Client: The target is a bacterial Fido domain-containing protein, with this sequence: MKTIHTLTVPDMMWVNAQVCGGQQPWDYATLEEAVFNQYAHGGNHDLAGQAARFLIGFGKLRPFKMGNEATAFVGLVAFLAMNGKGLHLEDADAAAWVENLMAEQAHDGAKAKIEVILEEHGQHGHYGVPDVQGILREALATYPKAVSELKAKGHVAAIA

The starting minibinder is: MNMEALAQFFFHMVLWQDTEKRLREVQKLPLDDPETQAKIEFIRGNLEVIKNKLEELKKEIYS

Modelled complex:
């Protein structure tokens, strides 16, 4: 059975600090739930469905005071890359694409939008263990405009 | 002494405490529920990452 690699809560806190230029206040229980949305429901592997659940859930839960959209997108790219997938998605188009996905009411719609641009991507790591920090840094380097736009347009969460 | 590493160390100590508290709370749920087991595994993974980061930072404080 193929192992699905997932991001941790500390991984996502690091991402938020990078996209915002400093750690934003967070609600721990909400953040845990948002990050846990990567996990397969019912034991079935469905990478696009897991990615959709993660992205939509992060947008709904909004665990950080600021930068939730940018943080979730970098996490999405990294989650897919850890599992050998990438997005056929240019930096210039990514912010609008993310906003469109986060507006989805149904998981199946968001999953379908991910599936149509999903592609094979080289996995980097040692002995089948992904280089998570390297993958996160590459995601940030690939999508600087998208991150900037998503941060600028993002909604400030009331919880922090 | 590396003051930034020290600040990061205390930050991660707080994160550890929150994560440990959460683990204890989840362990009170019905343990035969597969979702509960998955959540425990997830939280333990978080704890392991925090532990490794604390060990790194401890070395950096006095480097």
């Amino acid at each position: 059975m193929k192992t699905i690699h997932t991001l941790t809560v500390p991984d996502m806190m690091w991402v938020n600090a990078q996209v915002c230029g400093g750690q934003q206040p967070w609600d721990y229980a909400t953040l845990e739930e948002a990050v846990f949305n990567q996990y397969a429901h019912g034991g079935n592997h469905d990478l696009a469905g897991q990615a959709a659940r993660f992205l939509i859930g992060f947008g709904k839960l909004r665990p950080f005071k600021m930068g939730n959209e940018a943080t979730a997108f970098v996490g999405l790219v990294a989650f897919l890359a850890m599992n050998g997938k990438g997005l056929h998605l240019e930096d210039a188009d990514a912010a609008a694409w993310v906003e469109n996905l986060m507006a989805e009411q149904a998981h199946d719609g968001a999953k379908a939008k991910i599936e149509v641009i999903l592609e094979e991507h080289g996995q980097h790591g040692h002995y089948g263990v992904p280089d998570v920090q390297g993958i996160l840094r590459e995601a940030l380097a690939t999508y600087p405009k998208a991150v900037s736009e998503l941060k600028a347009k993002g909604h400030v969460a009331a919880i922090a | 002494m590396n003051m930034e590493a020290l600040a990061q160390f205390f930050f991660h100590m707080v994160l550890w405490q929150d994560t440990e508290k959460r683990l204890r709370e989840v362990q009170k749920l019905p343990l035969d529920d597969p979702e509960t087991q998955a959540k425990i595994e997830f939280i333990r993974g978080n704890l392991e990452v925090i532990k490794n980061k604390l060990e790194e930072l401890k070395k950096e404080i006095y480097s």

Consultant: All the structures and binding effects I describe come from computational prediction, and none from measurement at the bench.

Client: What does F42Y do to the binder?

Consultant: It is predicted to bind worse. Phe42, in the binder's second helix, rests against the target's Val9, Glu32, Val35, Phe36 and Tyr39. Tyrosine gains a hydrogen bond to the backbone of target Leu7, but of the old partners it keeps only Val35 and Phe36. Binder Arg22 gains a salt bridge, while binder Phe11 and Asn46 lose some packing. Accommodating the hydroxyl seems to cost more than it returns, so the starting design remains the template.

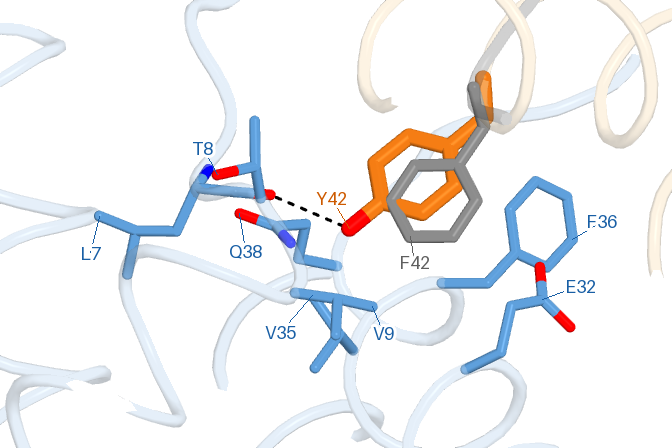
F42Y near target Leu7, Val9, Val35 and Phe36, with the old side chain gray, the new one orange and target residues blue. Dashes in these pictures mark polar contacts in a single prediction; the description keeps to bonds found in a majority of the models.

Client: How about V49W, further along that helix?

Consultant: The mutant scores level with the template and is not adopted. Tryptophan lies against target Thr8 and Pro10 just as valine does, and binder Phe11 slips away from target Gln23. There appears to be room for a large ring, but nothing new for it to reach.

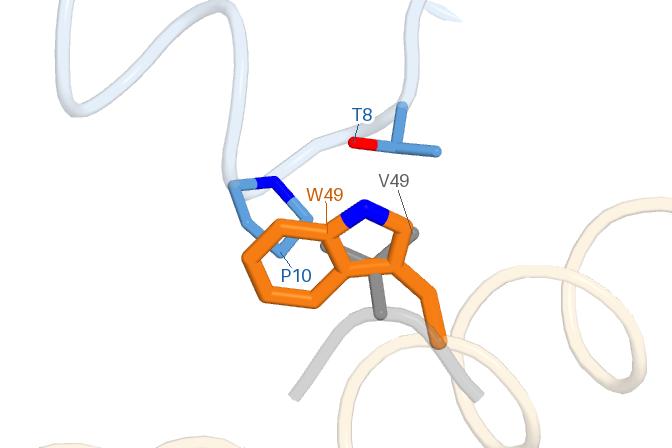
V49W beside target Thr8 and Pro10.

Client: What happens with R22E?

Consultant: The calculation strongly disfavors it. Arg22, in the binder's first helix, leans on target Tyr28 and forms a salt bridge with Glu32. With glutamate, the model cannot place the binder reliably. A likely reason is that an attraction between opposite charges has become a repulsion.

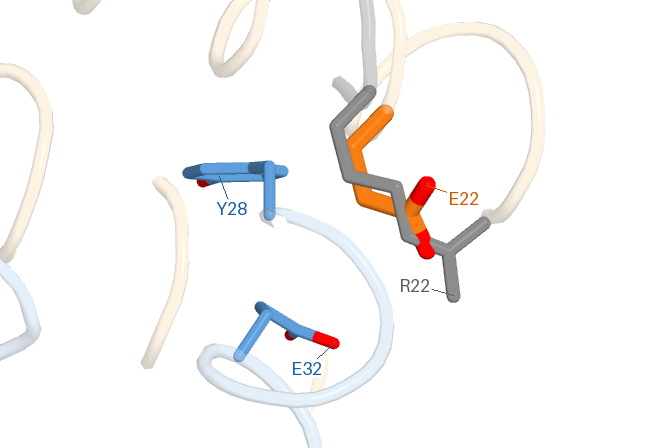
R22E with target Tyr28 and Glu32.

Client: And E35M?

Consultant: It is predicted to be tolerated, with no real gain, so Glu35 stays. The glutamate touches target Phe36, and methionine keeps that contact while also reaching His41. Meanwhile, binder Val49 loses touch with target Thr8. The acidic group seems dispensable here.

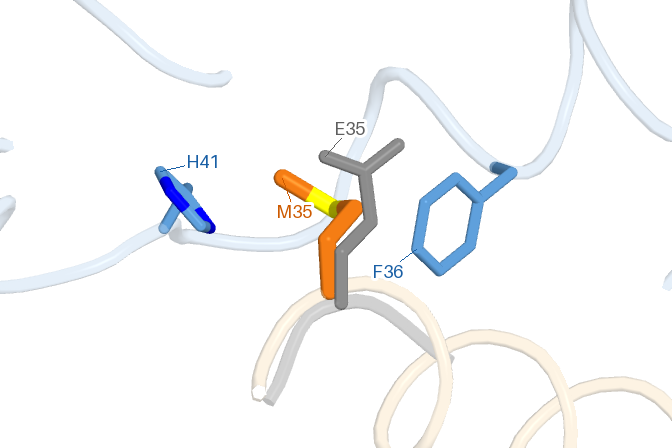
E35M next to target Phe36 and His41.

Client: What about F42V?

Consultant: Predicted binding is far weaker, and no dependable arrangement of the complex emerges. Valine is hydrophobic, but probably too short to span the target surface from Val9 to Phe36 and Tyr39 as the phenyl ring does.

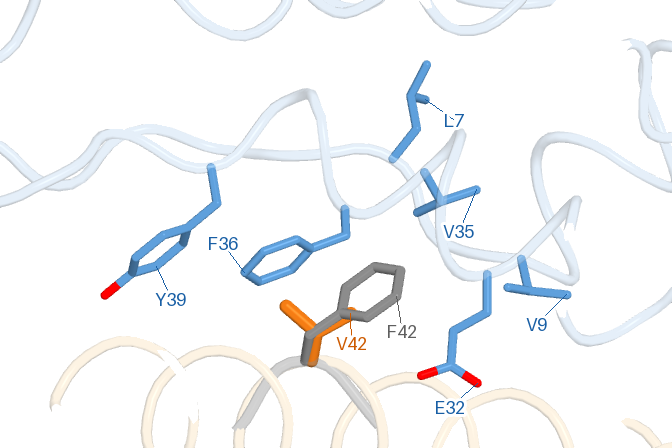
F42V among target Val9, Glu32, Val35, Phe36 and Tyr39.

Client: How does N46M fare?

Consultant: It scores far below the template. Binder Asn46 sits against target Val9 and Pro10 and hydrogen-bonds to the Val9 backbone. With methionine, the binder's position becomes uncertain. That longer, nonpolar side chain is a poor hydrogen-bond partner, and may leave a backbone group covered but unsatisfied.

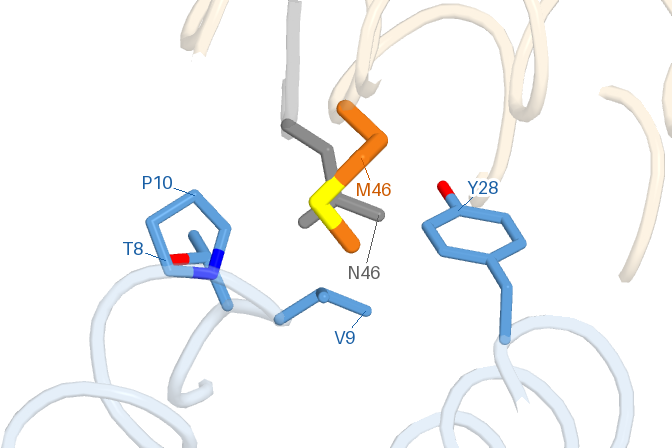
N46M beside target Thr8, Val9 and Pro10.

Client: And leucine at position 42, F42L?

Consultant: This is predicted to be very damaging, again without a trustworthy binding geometry. Leucine is bigger than valine, yet cannot stand in for the ring at target Val35, Phe36 and Tyr39. Taken with the tyrosine result, this suggests that the site prefers a flat aromatic side chain without a polar tip.

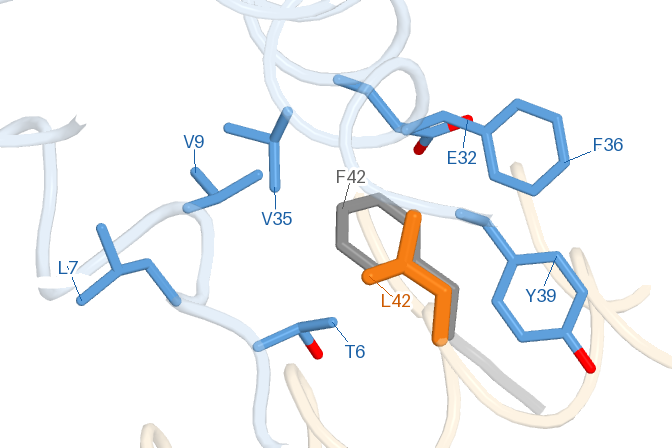
F42L surrounded by target Val9, Val35, Phe36 and Tyr39.

Client: What does T19Y do?

Consultant: The mutant is predicted to bind much worse. Thr19, on the binder's first helix, hydrogen-bonds to target Tyr28, and with tyrosine in its place the model finds no convincing complex. The big ring may crowd Tyr28, although this mutant alone cannot separate crowding from loss of the hydrogen bond.

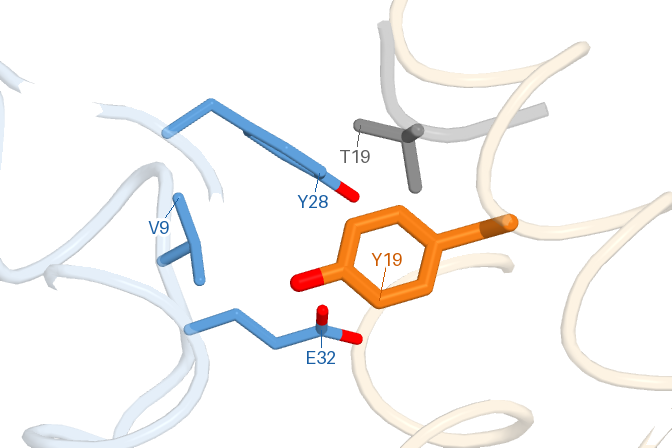
T19Y near target Val9, Tyr28 and Glu32.

Client: What about I43V?

Consultant: It is disfavored by the calculation. Binder Ile43 lies against target Glu32, whereas valine, one carbon smaller, only grazes it. Binder Ala38 picks up target Tyr39, but binder Leu15 loses Pro10. Even a charged residue like glutamate has a hydrocarbon stem, and isoleucine's extra reach probably helps cover it.

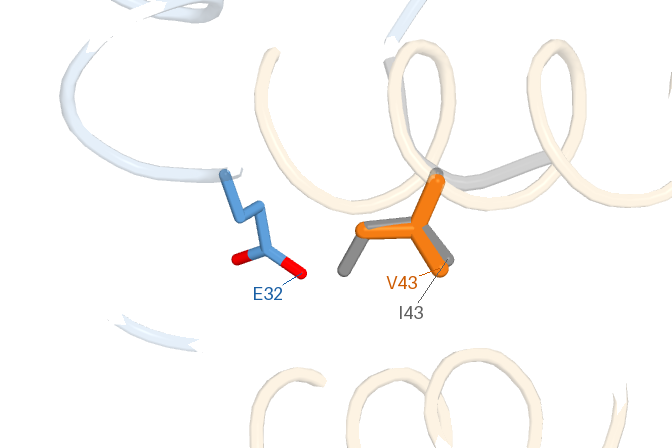
I43V opposite target Glu32.

Client: How does K39F come out?

Consultant: Far below the template. Binder Lys39 rests on target Phe36, so a second aromatic ring could look like a natural partner, but the mutant has no well-defined placement. That contact alone does not explain the drop. Lysine's flexibility, or its positive charge near target Glu32, may matter.

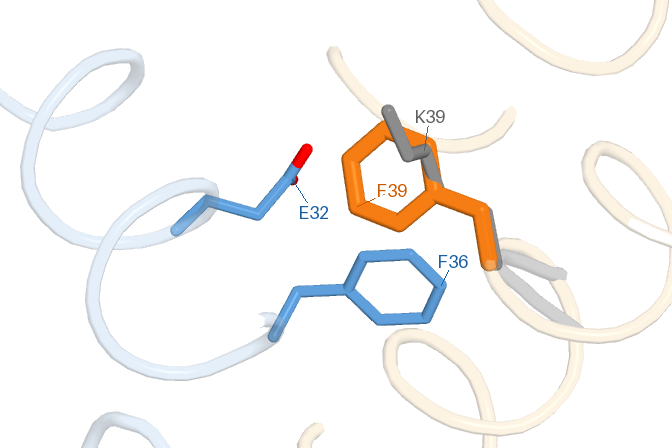
K39F overlaid on the template's pose, with target Glu32 and Phe36.

Client: And L15K?

Consultant: Predicted binding becomes much weaker. Leu15, in the binder's first helix, nestles among target Pro10, Met13 and Tyr28, and lysine retains only Met13. This largely nonpolar patch presumably suits a branched hydrocarbon better than a charged group that needs water around it.

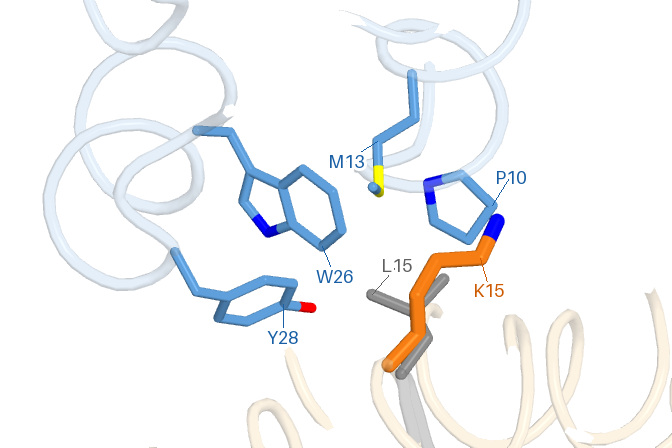
L15K with target Pro10, Met13, Trp26 and Tyr28.

Client: What is the effect of V49T?

Consultant: The calculation is essentially indifferent, so valine stays. Threonine has a similar shape, keeps the contacts with target Thr8 and Pro10, and adds a hydrogen bond to Thr8. Elsewhere, binder Ala38 gains a contact while binder Phe11, Asp18 and Ile43 lose some. A new hydrogen bond need not help, perhaps because it merely replaces one made with water.

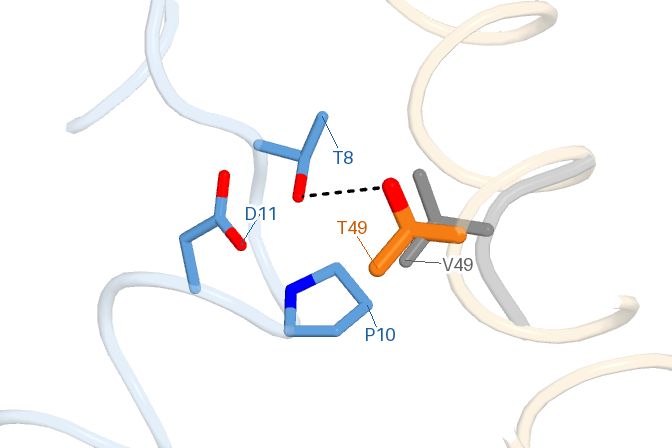
V49T near target Thr8, Pro10 and Asp11.

Client: What about N46D?

Consultant: It is predicted to bind better, and becomes the template. Aspartate keeps asparagine's hydrogen bond to the target's Val9 backbone and its packing against Val9 and Pro10, while binder Leu15 loses Pro10. The contacts therefore do not explain the gain. One possibility is that a carboxylate of nearly the same shape accepts a hydrogen bond from the backbone NH more strongly.

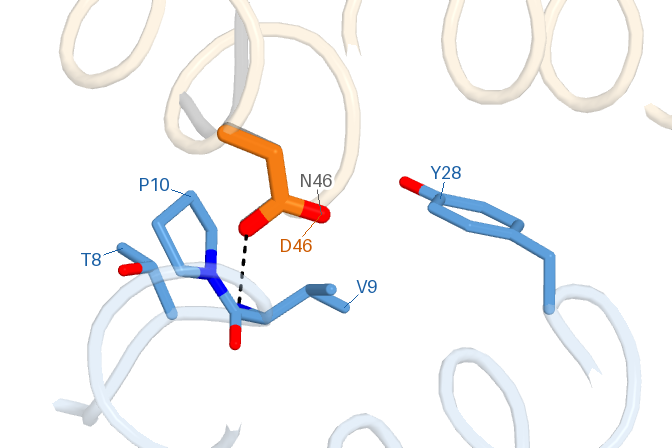
N46D beside target Thr8, Val9 and Pro10.

Client: With Asp46 in place, what does K39F do?

Consultant: It is strongly disfavored here too, and the docking is again unresolved. In this template, binder Lys39 forms a salt bridge with target Glu33 as well as touching Phe36. Phenylalanine cannot make that bridge, which supports the idea that the charge is useful.

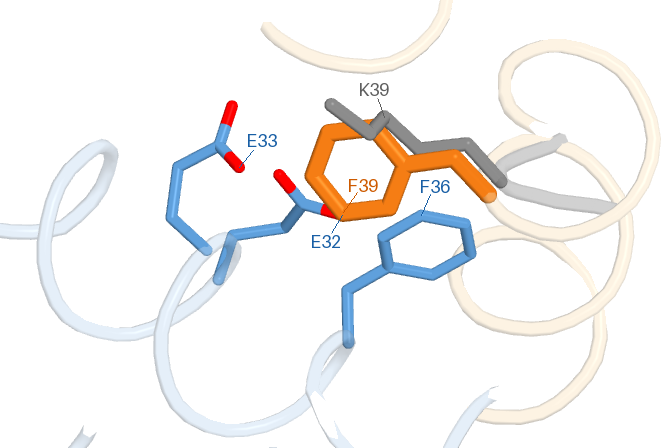
K39F superimposed on the template's pose, with target Glu32, Glu33 and Phe36.

Client: How about T19A?

Consultant: This substitution is predicted to be advantageous, and it joins Asp46 in the template. Binder Thr19 both touches and hydrogen-bonds to target Tyr28, and alanine keeps only the touch. Binder Leu15 now reaches target Trp26, while binder Val49 loses Thr8. The hydrogen bond thus looks expendable, which points to bulk as the trouble with tyrosine. Alanine's small size and preference for helices may both help.

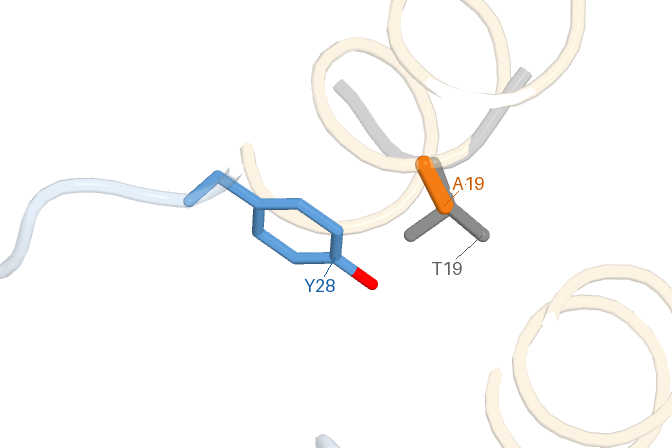
T19A facing target Tyr28.

Client: What happens with F11P?

Consultant: The mutant scores far below the template. Phe11, on the binder's first helix, covers target Met13, Gln23 and Trp26, whereas proline makes no lasting contact with the target. Proline also lacks the backbone NH that a helix needs, so both the missing ring and a distorted helix could contribute.

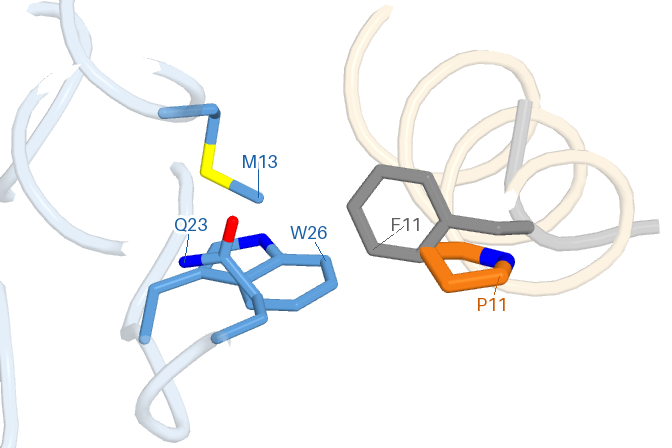
F11P with target Met13, Gln23 and Trp26.

Client: And D46P?

Consultant: It is predicted to be severely damaging, leaving the model unsure where the binder sits. Proline cannot reproduce aspartate's hydrogen bond to the target's Val9 backbone, and may kink the second helix. Like the methionine result, this fits a need for a short polar side chain.

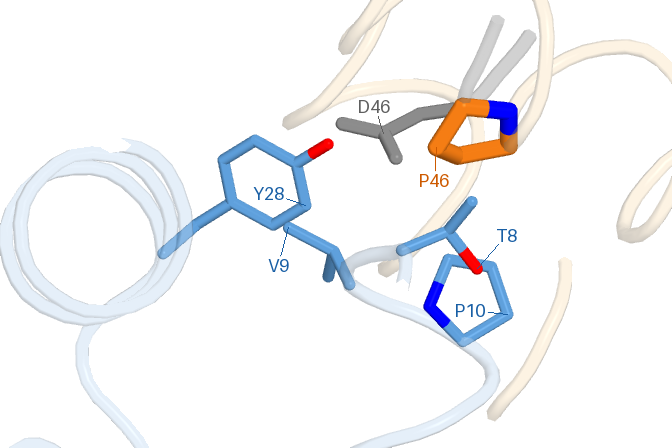
D46P near target Thr8, Val9 and Pro10.

Client: What does K39S do?

Consultant: The mutant is predicted to bind far worse and has no reliable bound orientation. Binder Lys39 now lies along target Glu32 and Phe36 while pairing with Glu33. Serine is too short to be likely to replace that packing, and it carries no charge. Since neither a large ring nor a small polar group serves, length and positive charge together seem important.

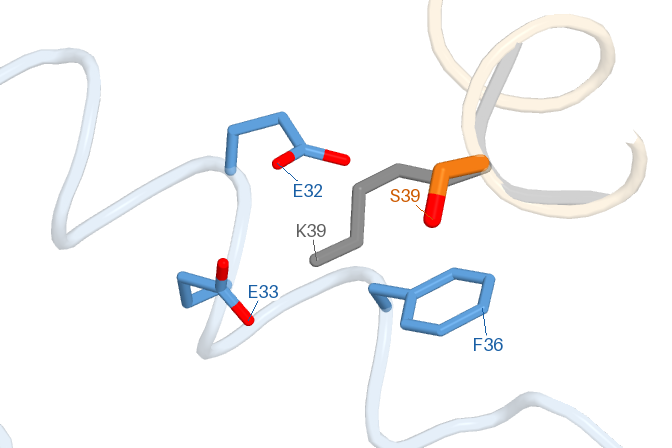
K39S laid over the template's pose, with target Glu32, Glu33 and Phe36.

Client: How does R22N fare?

Consultant: The calculation disfavors it heavily. In this template, binder Arg22 runs across target Tyr28, Ala29 and Glu32 and forms salt bridges with Glu32 and Glu33. Asparagine holds on to Tyr28 alone. Since this neutral replacement also fares badly, repulsion is probably only part of the problem with glutamate, and arginine's own reach and charge appear valuable.

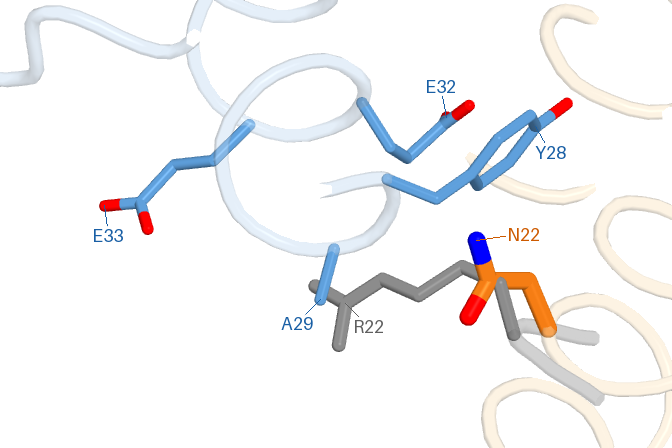
R22N with target Tyr28, Ala29, Glu32 and Glu33.

Client: Which design comes out best overall?

Consultant: The one carrying N46D and T19A. It is predicted to bind far better than the starting design, and its interface is modelled with confidence. Its sequence is: MNMEALAQFFFHMVLWQDAEKRLREVQKLPLDDPETQAKIEFIRGDLEVIKNKLEELKKEIYS

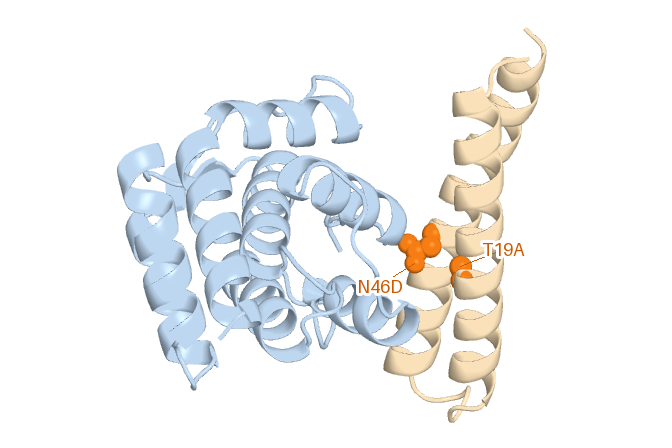
The whole final complex, with the target pale blue, the binder pale orange and the side chains that differ from the start as orange spheres.

Client: So what does this target want from a binder?

Consultant: The predictions favor nonpolar packing combined with well-placed charges. On the binder, Phe42 supplies a plain aromatic ring for target Val35, Phe36 and Tyr39. Phe11 and Leu15 cover the patch around target Met13, Trp26 and Tyr28, though the evidence for Phe11 rests on a proline substitution. Ile43 provides the reach to meet target Glu32.

Binder positions 22 and 39 favor long, positive side chains, here arginine and lysine, facing target Glu32 and Glu33. Position 46 favors a short hydrogen-bond acceptor for the target's Val9 backbone, with aspartate ahead of asparagine. Position 19 favors a small residue beside target Tyr28. Positions 35 and 49 accept the alternatives tried without predicted benefit.

The calculations argue against aliphatic or hydroxyl-bearing replacements for Phe42, shortening Ile43, charge at 15, bulk at 19, methionine at 46, removing the positive charge at 22 or 39, and proline within the binding helices. They also suggest that an added hydrogen bond is worth little if the surrounding packing suffers.